# Residue replacements in a nanobody designed against a YlbF family regulator

The target was a YlbF family regulator from Alkalispirochaeta.

Target sequence: MTQELQQATEDLARALEQEELVREYQDASREFQENRELLTLRQEYTRLAQALHNKQIDGTLTQEDITGIRSLQSEMQNHPAMKSFLEVREKTVELLSATTHSISQVVGFDFSATAAPPSSCCG

Starting nanobody, numbered sequentially along the chain: QVQLVESGGGLVQAGGSLRLSCAASGSISEFDVMGWYRQAPGKQRELVAAIYAGVLIEYADSVKGRFTLSRDNAKNTVYLQMNSLKPEDTAVYYCNVERVRDYWGQGTQVTVSS

Backbone model:
Amino acid sequence: MTQELQQATEDLARALEQEELVREYQDASREFQENRELLTLRQEYTRLAQALHNKQIDGTLTQEDITGIRSLQSEMQNHPAMKSFLEVREKTVELLSATTHSISQVVGFDFSATAAPPSSCCG
Amino acid sequence: QVQLVESGGGLVQAGGSLRLSCAASGSISEFDVMGWYRQAPGKQRELVAAIYAGVLIEYADSVKGRFTLSRDNAKNTVYLQMNSLKPEDTAVYYCNVERVRDYWGQGTQVTVSS
């Protein structure tokens, strides 16, 4: 990588780091990952979904079961740490997408797709 | 901020099949509930199918055994395979993503003729 490209890359990184939204994302992500109440809700939701899937396979799933997972999903989604994280994450994705789109417009190919590691072929 | 693009609706004979697709823009997580609702003229919007945590699928009783919901996580897309269609299935079908708030597509018309 040329020195000129290296410097431009570092300038972009510093500009992104100065965005208030990037700091908000770091803070919201930390709270999402570390909030004990939310961790409990997330673990319970995942556990319940798998348990009820097994009941669905066995033919023993009830409407009460569905009401229960809907209630838990609602409680988890309305947790302040979850709401904050999801809102900030959406805005952050929009910012980064706009950035990579601008790069793609200049270079004439899809920047983020080309930079991505190869994945399993052909969906 | 989440946009939902629906496709696959149309006119089909009773007993026929259609496959609806809903592609979501942006990031969809395992905590989001994705699914389909429908609304026939003069009726309330009703759940057709929803998927929880990528594994548990809820179906309305009226469509069990005929409709299959599936999700392509790589494409952020859900599919509704509708078999053995009846005139009673005629409705506008709406894709839904539930997270902090509900996101809805514009709807796609499904018409089942006798």

All structures and all effects of sequence changes were predicted by computation, not measured.

## CDR2 and its neighbouring loops

The binder replacement Y52F gave a better predicted binder than the starting design. In CDR2, Y52 had rested against target I69 and R70 and formed a hydrogen bond with R70. Phenylalanine gave up that bond but kept the packing, which suggested that the ring was the useful part. A hydroxyl at an interface can cost more in lost hydration than its hydrogen bond returns. This mutant became the reference, the design on which further replacements were made and against which they were judged.

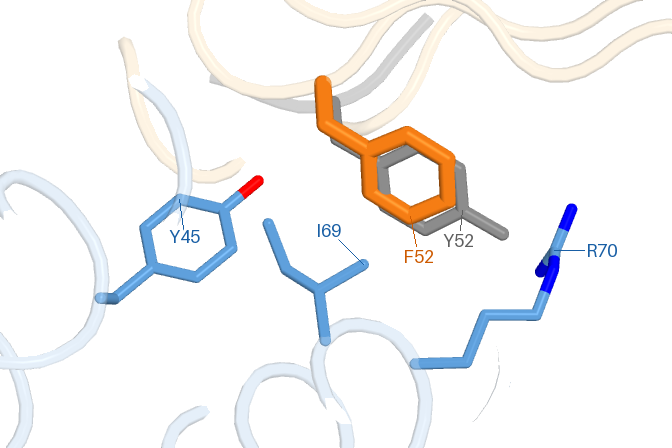
Y52F is shown with target Y45, I69 and R70, with the old side chain in gray, the new one in orange and target residues in blue. Only one of the repeated predictions is pictured each time, with dashes for its possible hydrogen bonds; the text counts only contacts that most of the models share.

V55F, also in CDR2, was predicted to be harmless but brought no gain. Like valine, the phenylalanine touched target A49 and H53 and kept a backbone hydrogen bond to H53, and it also reached Q50. Meanwhile binder A53 lost its packing against target Y45, as did binder L56 against target L61. The added contact may have been offset by these losses, and V55 was retained.

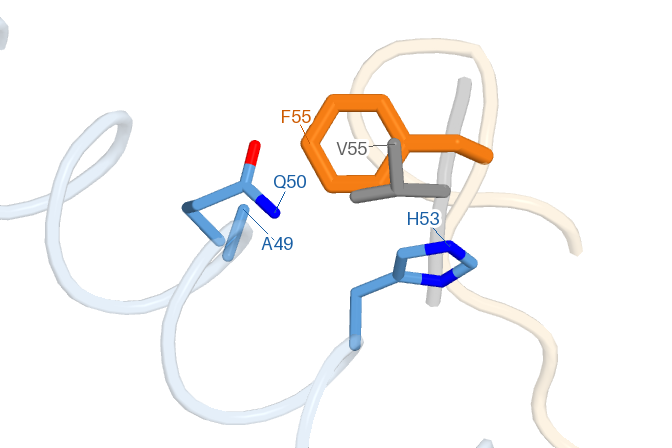
V55F is shown with target A49, Q50 and H53.

F52Q was expected to hurt binding severely. Whereas the phenylalanine had covered target I69 and R70, glutamine contacted only I69. A flexible, polar amide was probably a poor substitute for a flat ring on a surface formed by isoleucine and the long arginine side chain. The reference kept F52.

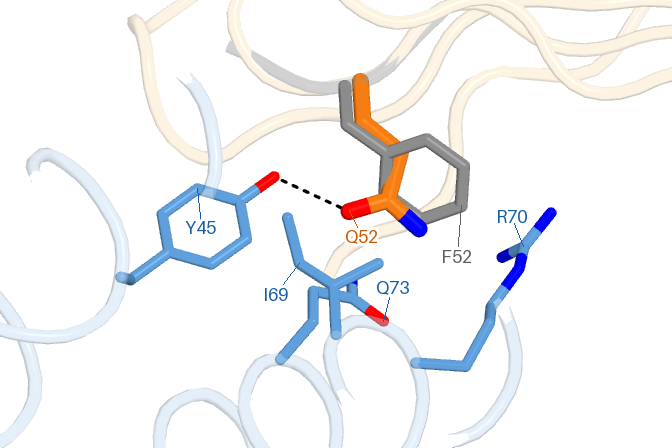
F52Q is shown beside target Y45, I69, R70 and Q73.

The mutant S29Y/A53L/R99S was predicted to bind about as well as the reference. In CDR1, S29 had lacked a consistent partner, while tyrosine reached target F32 and L86. In CDR2, L53 spread over target Y45, T46 and A49 but lacked the backbone hydrogen bond from A53 to Y45. CDR3 position 99 only grazed target Q77 with either side chain. Elsewhere, binder F31 lost its backbone hydrogen bond to target Q77, and binder V100 lost its packing with target K83. The new nonpolar contacts thus came with losses, and the mutant was not carried forward.

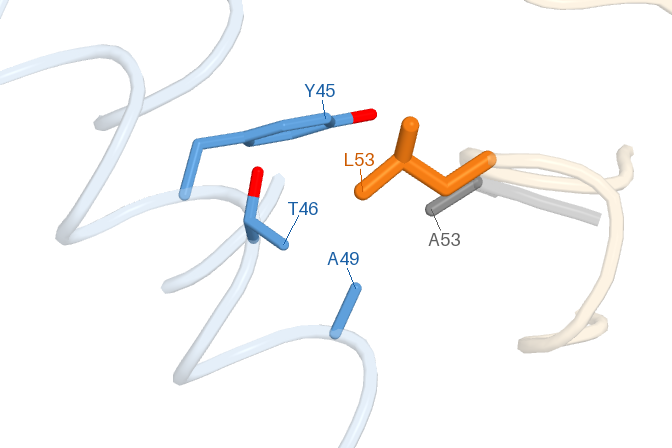
A53L is shown with target Y45, T46 and A49.

F52Y/A53G/I57N, entirely within CDR2, was a much poorer predicted binder and was discarded. Tyrosine restored the hydrogen bond to target R70, and G53 and N57 preserved the backbone bonds to target Y45 and Q56, respectively. Glycine, however, lacked the packing of alanine against Y45. Binder F31 also lost contact with target M82, and binder R99 came near the similarly charged target R89, although binder V100 gained contact with target L86. Undoing the favourable Y52F probably contributed, and glycine may have loosened the loop, but the effects could not be separated.

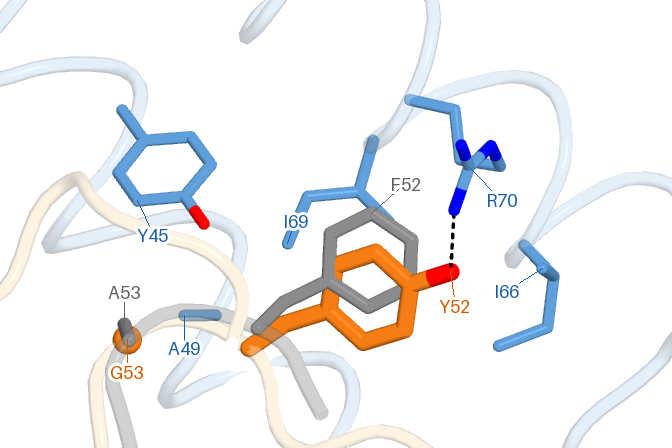
F52Y and A53G are shown with target Y45, A49, I66, I69 and R70.

## CDR3 and the edge of CDR2

V55G/R99G/V100G left predicted binding essentially unchanged. G55 gave up the packing and backbone hydrogen bond of valine and merely brushed target H53 and Q56, while position 99 remained in marginal contact with target Q77. G100 exchanged packing against target K83 for a backbone hydrogen bond to Q77. Binder A53 lost its hold on target Y45, and binder L56 gained contact with target I66. The removed side chains appeared dispensable as a group, though the new contacts may have compensated. The reference stayed as it was.

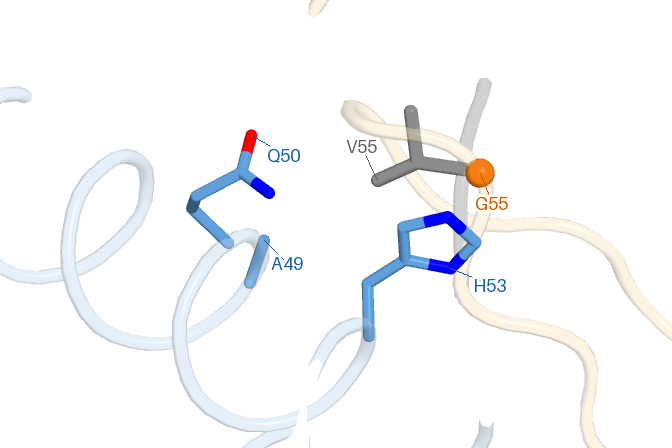
V55G is shown with target A49, Q50 and H53.

The CDR3 charge reversal E98R was expected neither to help nor to hurt. It replaced a salt bridge to target R70 with a positive charge close to that arginine, while binder Q1 gained a backbone hydrogen bond to target E90. Such a reversal would ordinarily be unfavourable, so the salt bridge seemed to contribute little, perhaps because water screened the charges. E98 was retained.

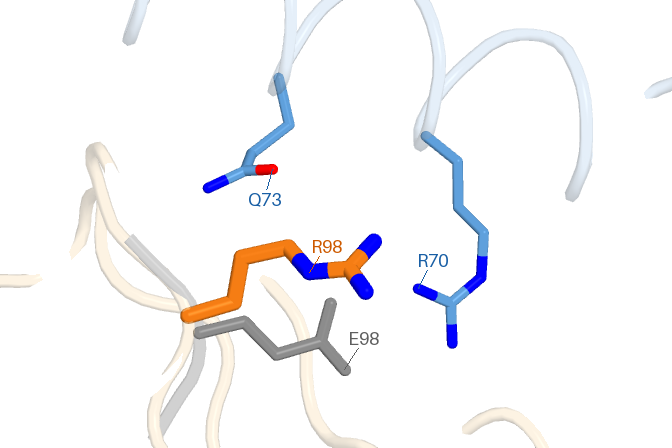
E98R is shown near target R70 and Q73.

## The CDR1 and CDR2 face

F31Y/L56F/I57T was predicted to be helpful and became the new reference. In CDR1, Y31 kept the contacts of phenylalanine with target R42, Y45, M76 and M82 and the backbone hydrogen bond to Q77. It added a hydrogen bond to target R42 and a backbone bond to Q73. In CDR2, F56 preserved the contacts of leucine with target L52, L61 and I69 and extended to A49 and Q56. T57 made the same backbone bond to target Q56 as isoleucine had, and binder F52 gained packing against target Y45. Either the added polar bonds at position 31 or the broader nonpolar coverage at position 56 could have explained the gain, but neither replacement was tested alone.

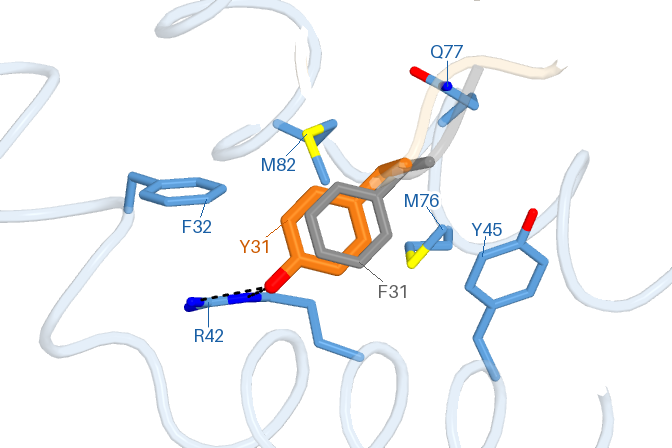
F31Y is shown among target F32, R42, Y45, M76, Q77 and M82.

V33I in CDR1 was neither a better nor a poorer predicted binder. Both side chains lay against target Q73, and the only addition was a contact between binder V100 and target Q77. The extra carbon of isoleucine found no new partner, and valine was kept.

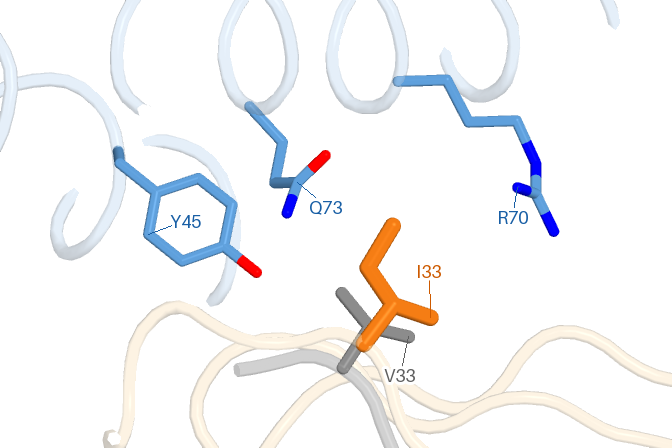
V33I is shown with target Y45, R70 and Q73.

F52Y/T57E/Y103K was expected to be a weaker binder and was not adopted. Y52 stayed against target Y45 and I69 but lost the packing with R70, and this time formed no hydrogen bond to it. E57 maintained the backbone bond to target Q56. In CDR3, Y103 had been hydrogen-bonded to target E90, whereas lysine found no stable partner despite its complementary charge. The salt bridge from binder E98 to target R70 and the contact of binder V100 with target K83 also disappeared. The result agreed with a preference for phenylalanine at position 52, although the other replacements may have shared the cost.

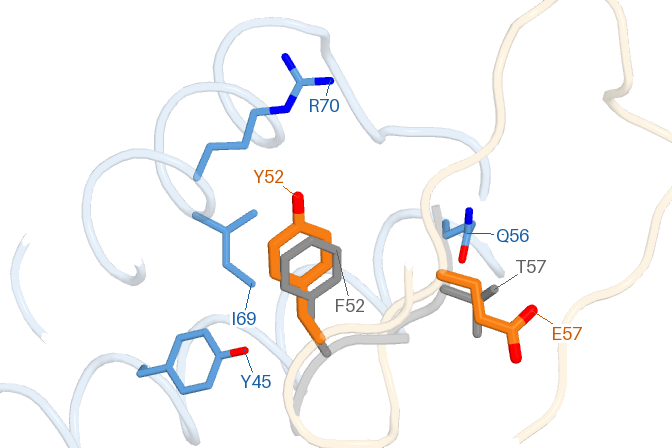
F52Y and T57E are shown with target Y45, Q56, I69 and R70.

## The CDR3 flank

On its own, V100G was predicted to be harmless. Valine had leaned on target K83, while glycine only skimmed Q77 and N78, and binder F56 picked up a contact with target H53. As in the earlier mutant containing G100, a side chain here seemed unnecessary. With no gain from its removal, the reference kept valine.

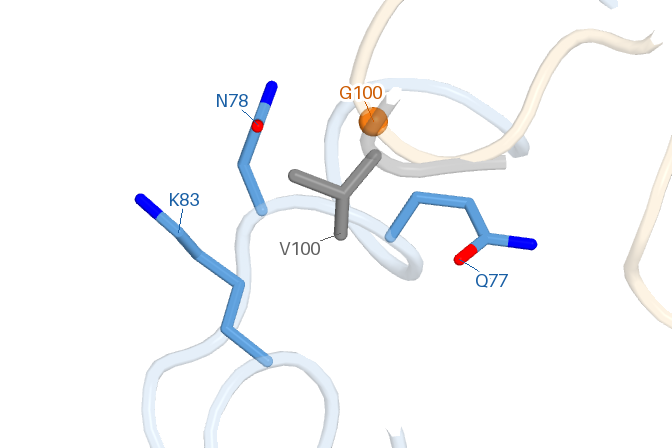
V100G is shown near target Q77, N78 and K83.

Y103W made no appreciable difference to expected binding and was not carried forward. Tryptophan lost the hydrogen bond from tyrosine to target E90 and made no lasting contact of its own. That bond therefore appeared to matter little, and its loss alone was unlikely to explain the decline of F52Y/T57E/Y103K.

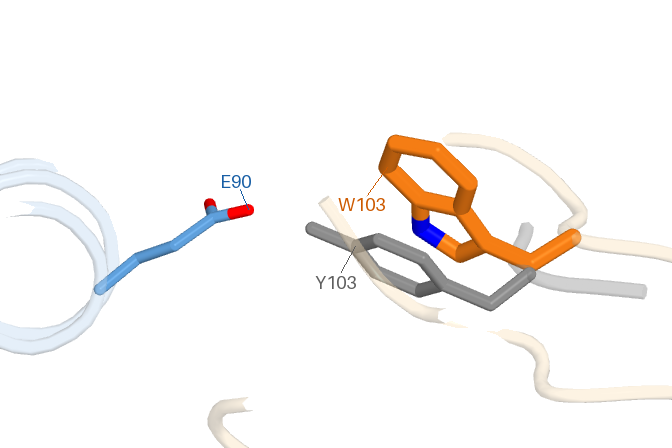
Y103W is shown with target E90.

## CDR2 against the target helices

F56D/T57N/Y103V was predicted to be very harmful and was rejected. In the reference, F56 had contacted target A49, L52, Q56, L61 and I69, the T57 backbone had bonded to target Q56, and Y103 had bonded to target E90. The mutant could not be placed reliably on the target, so its contacts were unknown. A charged aspartate facing a largely hydrophobic patch was the most plausible cause, since positions 57 and 103 had accepted other changes, but F56D was not examined separately.

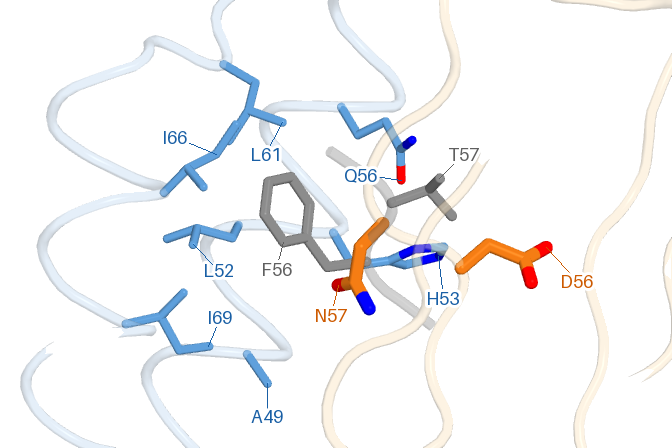
F56D and T57N are shown with target A49, L52, H53, Q56, L61, I66 and I69.

The reversion T57I was neutral for predicted binding, and threonine stayed. Both residues bonded to target Q56 through the backbone, an interaction that does not call for a particular side chain. This implied that the earlier gain from F31Y/L56F/I57T had come mainly from F31Y, L56F or the two together.

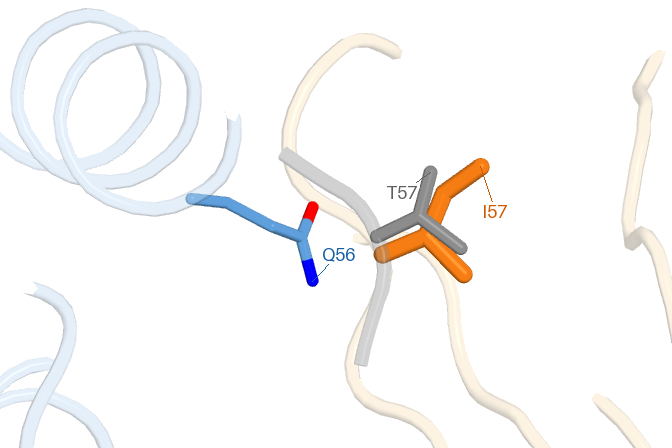
T57I is shown with target Q56.

F52M produced a poorer predicted binder. Methionine still reached target I69 and R70 but lost the contact of the ring with Y45, and a new contact between binder S27 and target E90 did not make up the difference. Together with the tyrosine and glutamine results, this suggested that the site favoured a side chain that was both aromatic and nonpolar. F52 was again retained.

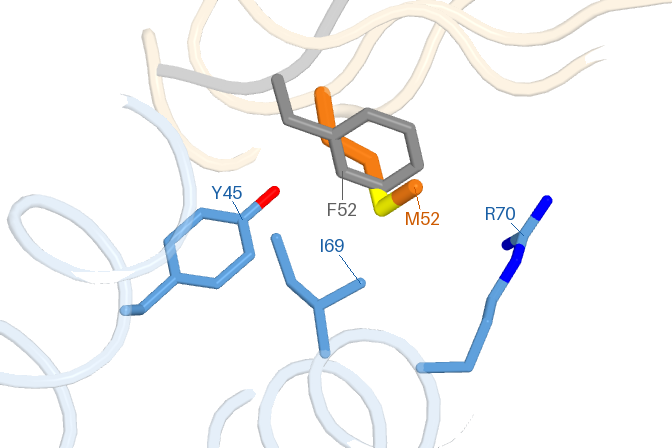
F52M is shown against target Y45, I69 and R70.

## CDR1 near target R89, and the adjoining CDR2

I28E in CDR1 was expected to bind much like the reference. Isoleucine had made only glancing contact with target R89. E28 formed a backbone hydrogen bond to that residue, but no salt bridge appeared despite the opposite charges. The side chain seemed to have little role at the interface, and I28 was kept.

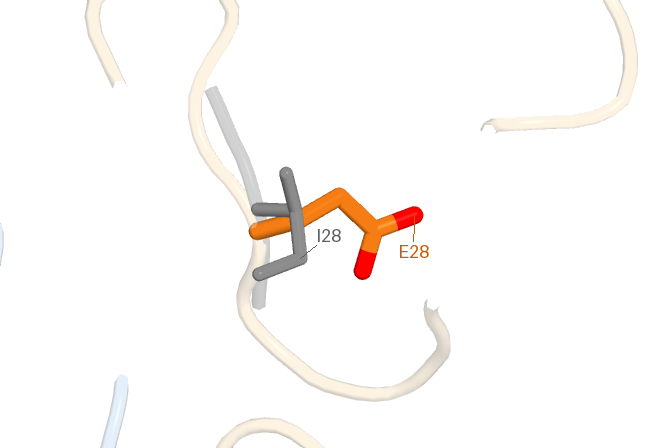
I28E is shown alone, with no target residue close enough to be drawn.

S29N/F52V/A53H was expected to be a far weaker binder and was set aside. Beforehand, S29 had just brushed target R89, F52 had lain against target Y45, I69 and R70, and A53 had both packed against target Y45 and bonded to it through the backbone. No dependable arrangement of the mutant complex emerged, so new contacts could not explain the result. Loss of the ring at position 52 fitted the earlier pattern, although the bulkier H53 or the polar N29 might also have contributed.

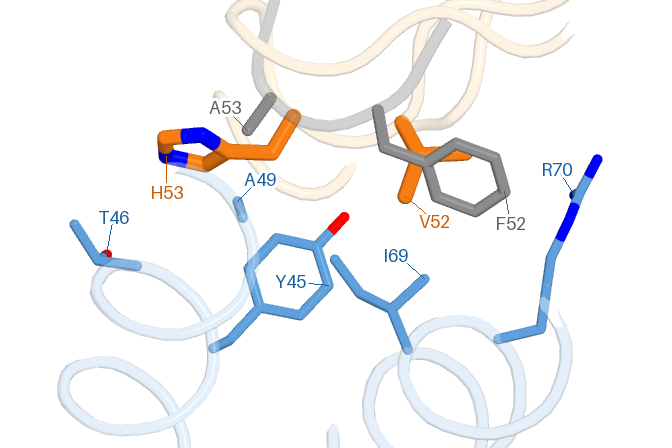
F52V and A53H are shown with target Y45, T46, A49, I69 and R70.

S29I was expected to help binding and became the reference. Where serine had scarcely reached target R89, isoleucine nestled against M82, L86 and R89. Binder S27 gained a backbone hydrogen bond to target R89 and packing with E90, and binder R99 settled against target Q77. In exchange, binder Y31 lost its contact with target M82 and its backbone bond to Q77, and binder V100 left target K83. The branched hydrocarbon probably covered a nonpolar patch that serine had left unused. Tyrosine at this position had also reached target L86 without a net gain, but it differed in shape and had been accompanied by other replacements.

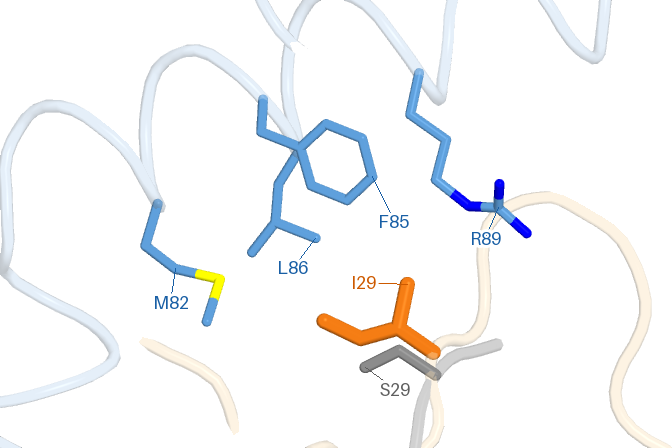
S29I is shown with target M82, F85, L86 and R89.

## The interface as a whole

The best design carried S29I/F31Y/Y52F/L56F/I57T. It was a far better predicted binder than the starting nanobody, and its interface was modelled with confidence.

Final sequence: QVQLVESGGGLVQAGGSLRLSCAASGSIIEYDVMGWYRQAPGKQRELVAAIFAGVFTEYADSVKGRFTLSRDNAKNTVYLQMNSLKPEDTAVYYCNVERVRDYWGQGTQVTVSS

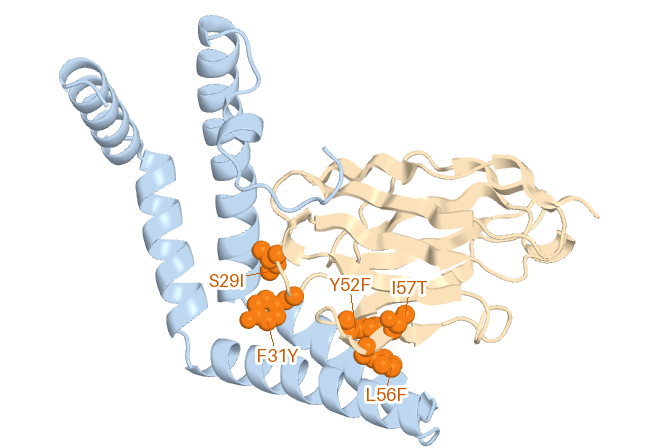
The final complex is shown with the target in pale blue, the binder in pale orange and the side chains that differ from the start as orange spheres.

The predictions favoured an interface carried by nonpolar and aromatic side chains in CDR1 and CDR2. The clearest preference was for phenylalanine at binder position 52, against target Y45, I69 and R70. Isoleucine at binder position 29 suited the patch formed by target M82, L86 and R89. Binder Y31 and F56 were favoured as a pair, with their separate shares unresolved. In the final model Y31 lay among target F32, R42, Y45 and M76 and hydrogen-bonded to R42, while F56 covered the hydrophobic surface around target L52, L61 and I69.

Binder positions 53, 55 and 57 supplied backbone hydrogen bonds to target Y45, H53 and Q56, respectively, and mutants with more bulk at 53 or 55 showed no advantage. Binder positions 28 and 33 and the tested CDR3 positions each tolerated at least one replacement, in some cases despite losing a salt bridge or hydrogen bond. The predictions argued against polar or non-aromatic residues at position 52, including the added hydroxyl of tyrosine, and, less directly, against a charge at position 56. Overall, they favoured close coverage of the target's nonpolar patches over the pursuit of individual polar bonds.